Mutating a minibinder against an apple O-methyltransferase domain

The target is the plant O-methyltransferase dimerisation domain-containing protein from Malus domestica.

Target sequence: MGSTGEAQTTPTQVSDEETNLFAMQLVNAPFLPIVLKAALELDLLEIMAKAGLGTFVSPTDLASQLPTKNPDDPVMLDRMMHLLVSYSILTYSLSMLPDDNVERLYGLGPICKFLT

Starting binder: ESAAEKFLKRIEKLAEKYPTEKTRKALKAAKKIFKKYRKKYPPGEESEEADLYAMAEMYEVYAEIFPEFREEFLQNARLSYWLAFGLEEAESQ

Predicted starting complex, target first:
Amino acid sequence: MGSTGEAQTTPTQVSDEETNLFAMQLVNAPFLPIVLKAALELDLLEIMAKAGLGTFVSPTDLASQLPTKNPDDPVMLDRMMHLLVSYSILTYSLSMLPDDNVERLYGLGPICKFLT
Amino acid sequence: ESAAEKFLKRIEKLAEKYPTEKTRKALKAAKKIFKKYRKKYPPGEESEEADLYAMAEMYEVYAEIFPEFREEFLQNARLSYWLAFGLEEAESQ
Repeated sequence: MGSTGEAQTTPTQVSDEETNLFAMQLVNAPFLPIVLKAALELDLLEIMAKAGLGTFVSPTDLASQLPTKNPDDPVMLDRMMHLLVSYSILTYSLSMLPDDNVERLYGLGPICKFLT
Repeated sequence: ESAAEKFLKRIEKLAEKYPTEKTRKALKAAKKIFKKYRKKYPPGEESEEADLYAMAEMYEVYAEIFPEFREEFLQNARLSYWLAFGLEEAESQ
């Protein structure tokens, strides 16, 4: 039975692979300079520094310190901070919650002394 | 050279490296979107909000072009909008 789909490695399959590589590189490498500049202008790293060196903060705690309160703040902060971890600007620690859920807490990385 | 211009050049470079129907479509869409926002915020009036709005709209379009990465692009769009909204509200203080 399964003979039809194996007949060729076609230009379409090579094209699909290249298309996916294009998309993957844009998804996995968000536009860091713009995101970082915006985070600095919103004082996000300064707020974390005032919470204490060596201190890890939750996205919910950080959201409570923003000048405006949007419903998506904790989720968006978590996503932005995790992005900054992937570039070694922040670090994170995992905390076990009572219901076996895991919470990410974020702290300043070594490079942040040059940014704040 | 602005951060938005660097981002667009990266997309151009990737489309040259992976020249497919969809990646050429993605490049054309990005150029059109950034040109639209450049008109709203002329050169010499740098605006992180404009760049973030252009990125957000581009990511929404890319979610349609690349359905296998739809959720990832939509999350990037939401982050870009969120940052742009935050900067605008901070400026309106």

All structures and binding outcomes here are computed predictions, with no affinity measurements behind them.

The first mutant is T20F+L52Q+F69K. Binder Thr20 hydrogen-bonds to target Thr19, Leu52 rests on target Ile34, and Phe69 covers the target's Asn20, Ala23, Met24 and Val27. Predicted affinity decreases sharply, and no reliable pose emerges. Putting polar side chains on two greasy patches probably costs packing, though the three effects can't be separated. The starting design remains the parent.

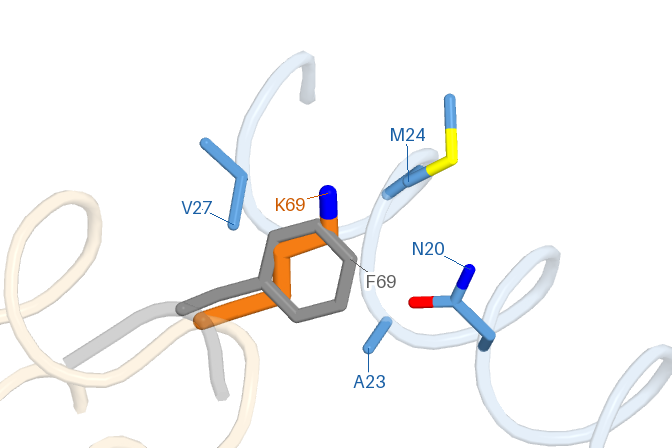
F69K near target Asn20, Ala23, Met24 and Val27, with the old side chain gray, the new one orange and the target's residues blue. In every panel, a dashed line is a polar contact in that particular model; a bond that most other predictions lack is treated as absent in the text.

In F7W+Y18N, binder Phe7 starts against target Phe31, while Tyr18 lies on the target's Glu18, Leu21 and Phe22 and hydrogen-bonds to Gln25. Predicted affinity is essentially unchanged, and the parent stays. The short asparagine only grazes the target, but the binder's Trp7 and Arg10 both reach target Ala29, which may compensate.

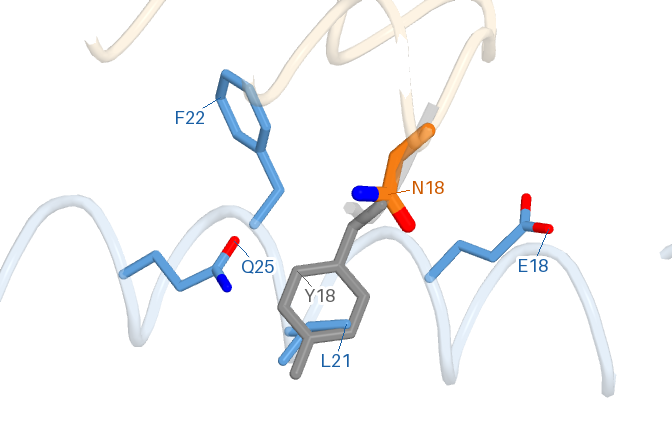
Y18N beside target Glu18, Leu21, Phe22 and Gln25.

D51G+F66I+F69K replaces the binder's Asp51, which touches target Ile34, and loop residues Phe66 and Phe69, which together span the target helix from Thr19 to Val27. The mutant is far inferior by the score, with no dependable bound model. Losing both rings likely strips cover from that helix, and glycine may loosen the binder's third helix.

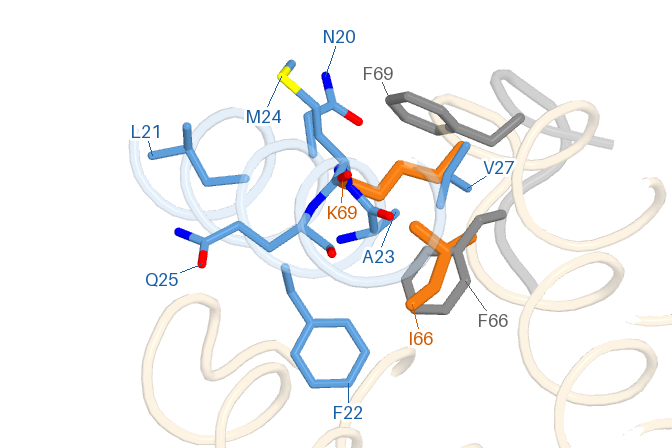
F69K and F66I laid onto the earlier pose, by target residues Asn20 through Gln25 and Val27.

Next is A15R+L83K. Binder Ala15 just brushes target Phe22, whereas Leu83 sits against the target's Val35 and Ala38. Predicted affinity decreases steeply, and the binder cannot be placed with confidence. The lysine is the natural suspect, since these nonpolar neighbours offer its charge no partner.

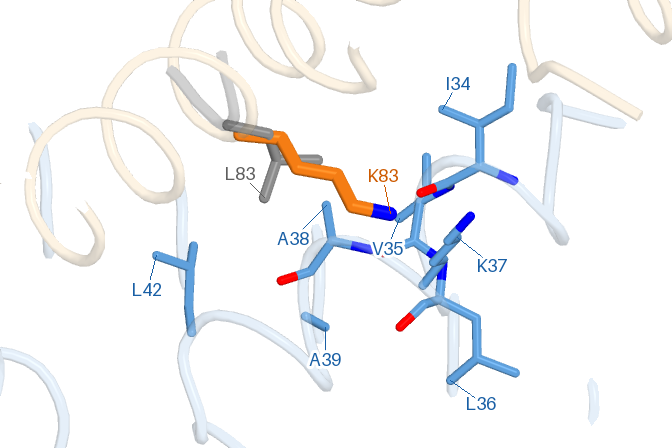
L83K laid onto the earlier pose, by target residues Ile34 through Ala39 and Leu42.

E72M+Q75R+L87R changes the binder's fourth helix, where Glu72 touches target Val27, Gln75 hydrogen-bonds to target Arg79, and Leu87 meets the target's Ala38 and Leu42. By the score, the result is inferior. Met72 keeps its contact, but Arg87 finds no lasting one and Arg75 brings positive charge close to target Arg79. Lost packing and repulsion could both contribute.

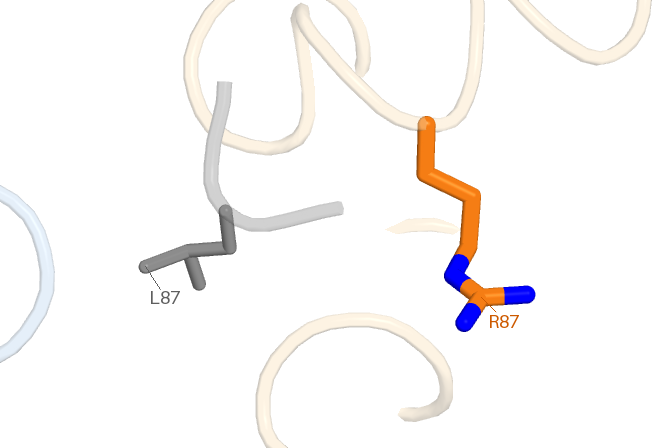
L87R with the old binder laid onto the new pose, where no target residue is near enough to draw.

F7M+F73V removes two binder rings, Phe7 from target Phe31 and Phe73 from the target's Ala23, Leu26 and Val27. Predicted affinity decreases. The pose shifts, leaving Met7 on target Val27 and Val73 on target Met24, and binder Ile11 loses its hold on target Phe22 and Leu26. The smaller pair seems to seat the binder less well.

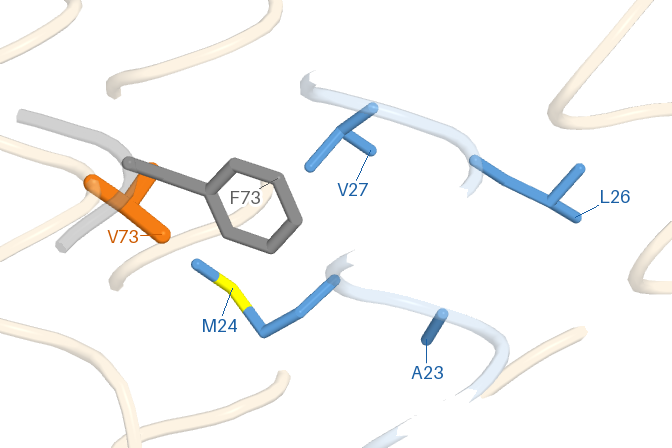
F73V with target Ala23, Met24, Leu26 and Val27.

With M55F+S80A, the outgoing binder residues are Met55, on the target's Phe31 and Ile34, and Ser80, which has no regular partner. Predicted affinity increases, making this the new parent. Phe55 lies against target Ile34 and Ala80 against target Phe31. Binder Tyr59 also gains a hydrogen bond to the backbone of target Leu26, and Asn76 gains one to target Asn28. A ring and a small nonpolar group plausibly fit this hydrophobic patch better, though neither is tested alone.

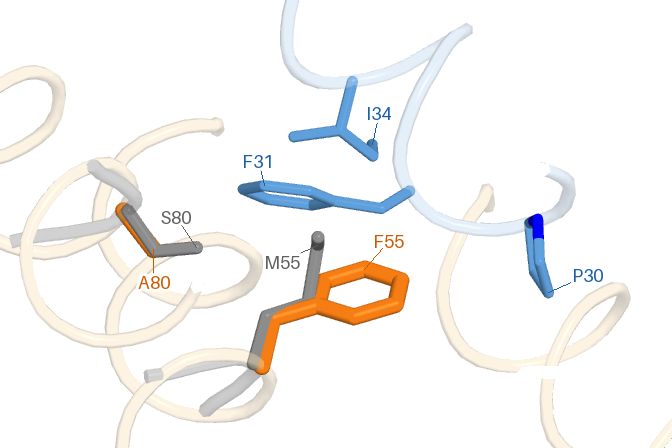
M55F and S80A beside target Pro30, Phe31 and Ile34.

Then comes L14I+P19F+L79I. Binder Leu14 contacts the target's Phe22, Gln25 and Leu26, Pro19 skims target Glu18, and Leu79 contacts the target's Phe31, Arg79 and Met80. The mutant is much inferior by the score and yields no trustworthy pose. Isoleucine branches nearer the backbone than leucine and may fit these helical sites poorly, while losing proline could relax the loop.

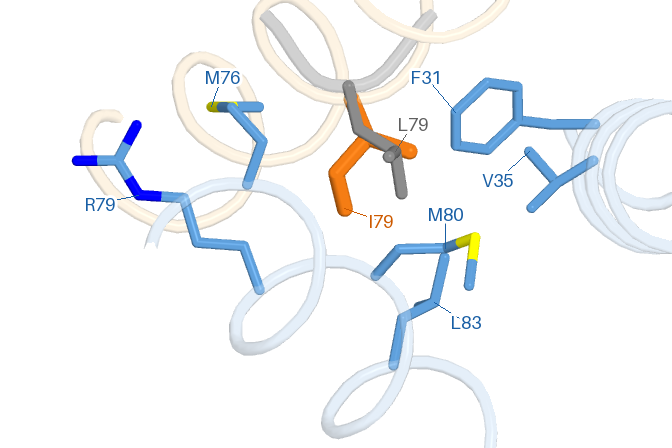
L79I among target Phe31, Val35, Met76, Arg79, Met80 and Leu83.

I11T+T23S+Q75E alters binder Ile11 and Thr23, both on target Phe22, and Gln75, the hydrogen-bond partner of target Arg79. This one is superior by the score and becomes the parent. The two smaller residues make little contact, but binder Arg10 now hydrogen-bonds to the backbone of target Leu26, and Phe7 reaches target Val27. Glu75 lies along target Arg79. No salt bridge appears, yet favorable charge would fit both this result and the earlier loss with Q75R.

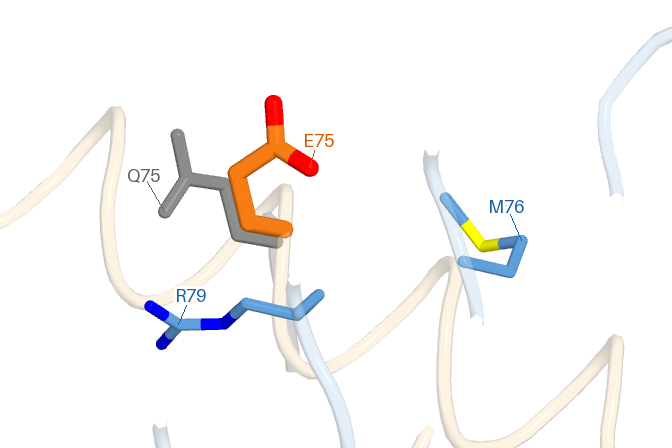
Q75E near target Met76 and Arg79.

R10A+Y62W+L87P takes binder Arg10 from target Leu26 and Pro30, Tyr62 from target Ala23 and Val27, and Leu87 from target Leu42. A large decrease in predicted affinity follows. Ala10 cannot make the arginine's hydrogen bond, and Trp62 keeps only target Val27. Pro87 still touches target Leu42, but proline may distort the end of its helix.

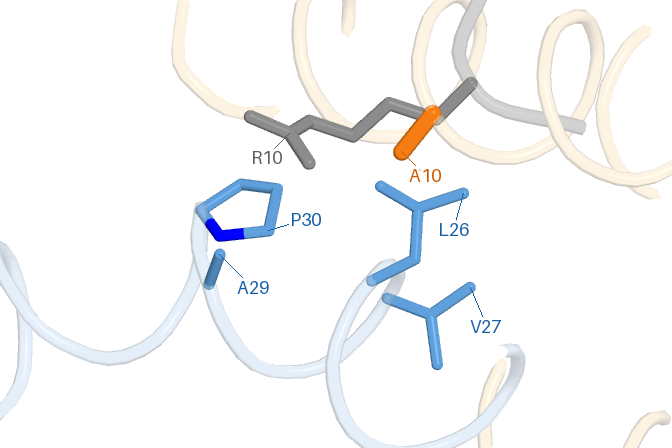
R10A with target Leu26, Val27, Ala29 and Pro30.

In the parent of T20I+F55L+L79I, binder Thr20 grazes target Thr19, Phe55 spans the target's Pro30, Phe31 and Ile34, and Leu79 reaches Phe31, Arg79 and Met80. Predicted affinity decreases. Ile20 settles on target Thr19, but Leu55 retains only Phe31 and Ile79 loses Met80. Thinner packing around target Phe31 is a reasonable explanation.

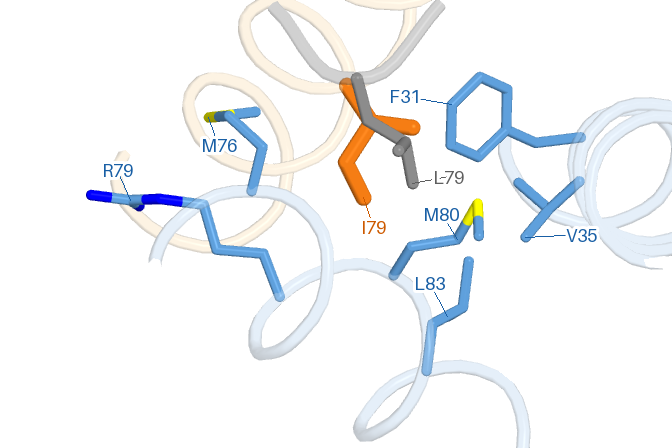
L79I with target Phe31, Val35, Met76, Arg79, Met80 and Leu83 around it.

K6M+F7M swaps binder Lys6, which has no consistent contact, and Phe7, now on target Val27. The score rates it far inferior. Met6 finds target Pro30, but Met7 hardly reaches Leu26, and binder Arg10 loses its backbone hydrogen bond. Both F7M mutants fare poorly while the F7W mutant holds level, suggesting that a ring matters here.

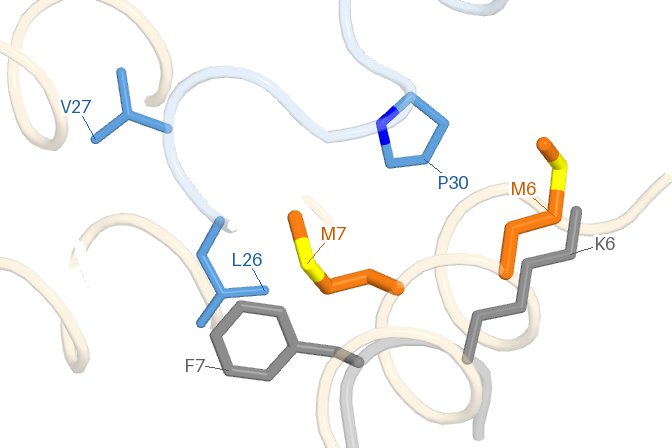
F7M and K6M near target Leu26, Val27 and Pro30.

R10S+T20L+W82F changes binder Arg10, hydrogen-bonded to target Leu26, and Thr20, near target Thr19. It also replaces Trp82, which hydrogen-bonds to target Asp73 and lies on Met76 and Leu77. Predicted affinity decreases greatly. Leu20 packs against target Thr19, but Ser10 keeps only Pro30, and Phe82 loses Leu77 and the bond to Asp73. Phenylalanine lacks tryptophan's NH and some of its reach, which likely explains part of the loss.

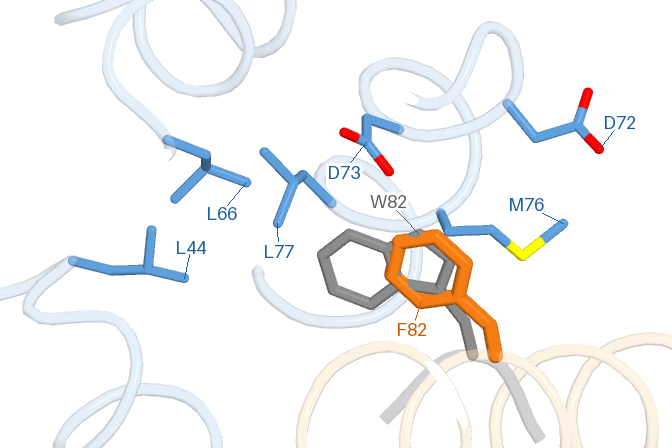
W82F among target Leu44, Leu66, Asp72, Asp73, Met76 and Leu77.

R10Q+F69Y+N76Y involves binder Arg10 on target Leu26 and Pro30, Phe69 on target Asn20 and Met24, and Asn76, which touches target Phe31 and hydrogen-bonds to Arg79. It proves far inferior by the score. Gln10 and Tyr69 preserve the old contacts, while Tyr76 trades its hydrogen bond for packing on the target's Asn28, Phe31 and Leu83. Its bulk may unseat the binder, since distant contacts vanish, including binder Leu14 on target Phe22.

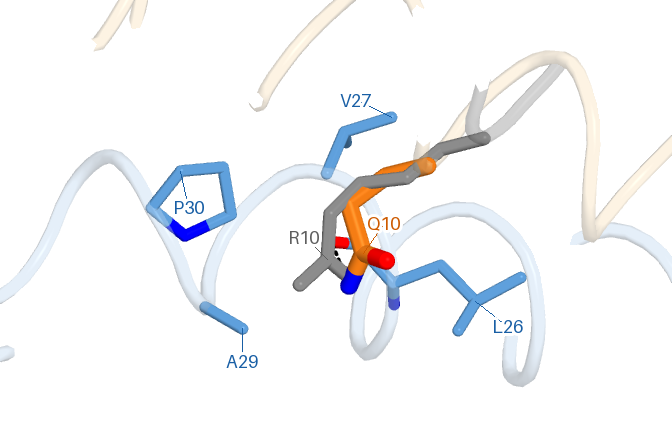
R10Q next to target Leu26, Val27, Ala29 and Pro30.

For F69Y+F73L+R78Q, binder Phe69 starts on target Asn20 and Met24, Phe73 on target Met24 and Val27, and Arg78 on target Met76. The computed affinity decreases. Tyr69 and Gln78 keep their partners, but Leu73 lets go of target Val27. That gap may matter, as Val73 also missed this residue.

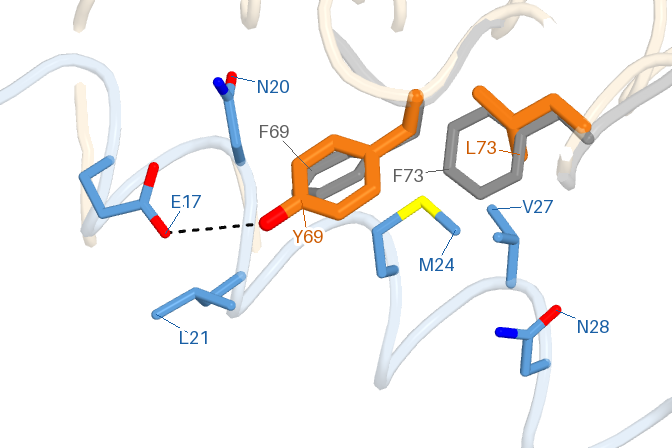
F69Y and F73L by target Glu17, Asn20, Leu21, Met24, Val27 and Asn28.

M58F+Y62F+F73I changes binder Met58, which has no stable target contact, Tyr62 on target Ala23 and Val27, and Phe73 on target Met24 and Val27. Predicted affinity increases, and the mutant is kept. Ile73 holds target Val27, unlike valine or leucine at this position. Phe58 stays off the target and Phe62 only brushes Leu26, so any benefit from them may come through the binder's own core. Binder Phe7 and Thr11 gain packing while Arg10 loses its hydrogen bond, and the contacts alone don't settle the cause.

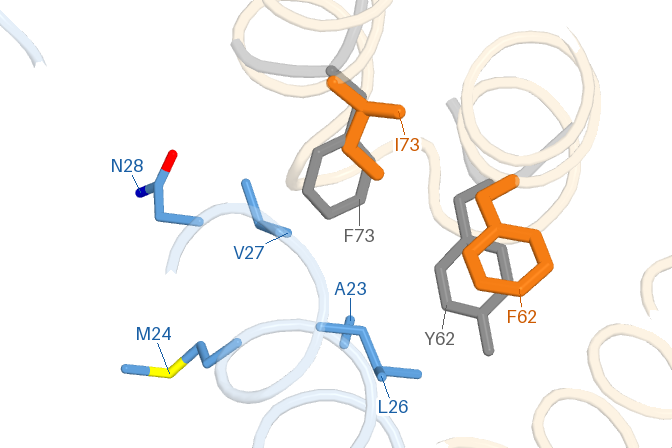
F73I and Y62F with target Ala23, Met24, Leu26, Val27 and Asn28.

That mutant is the best overall, far superior to the start by the score and with a confidently modelled interface. It carries I11T+T23S+M55F+M58F+Y62F+F73I+Q75E+S80A.

Final binder: ESAAEKFLKRTEKLAEKYPTEKSRKALKAAKKIFKKYRKKYPPGEESEEADLYAFAEFYEVFAEIFPEFREEILENARLAYWLAFGLEEAESQ

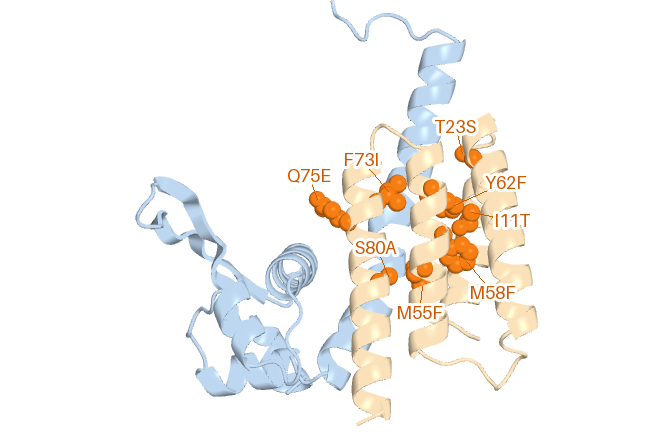
The final complex, target pale blue and binder pale orange, with side chains that differ from the start as orange spheres.

The predictions favor hydrophobic cover along the target from Phe22 to Leu42. On the binder, that means a ring at 7, Leu14, Phe66 and Phe69 around target Phe22 to Pro30, and Ile73 on Val27. Phe55, Leu79 and a small Ala80 surround target Phe31, while Leu83 and Leu87 cover Val35, Ala38 and Leu42. The favored polar contacts pair binder Trp82 with target Asp73, Asn76 with Asn28, Tyr59 with the Leu26 and Val27 backbone, and Thr20 with Thr19. Acidic Glu75 suits target Arg79, and Arg10 is worth keeping, although its hydrogen bond appears dispensable.

Since every mutant combines changes, single positions remain uncertain, but the predictions argue against positive charge at binder positions 69, 75, 83 and 87. They also disfavor methionine at 7, isoleucine at 79, hydrophobic replacements at 20, and tyrosine at 69 or 76.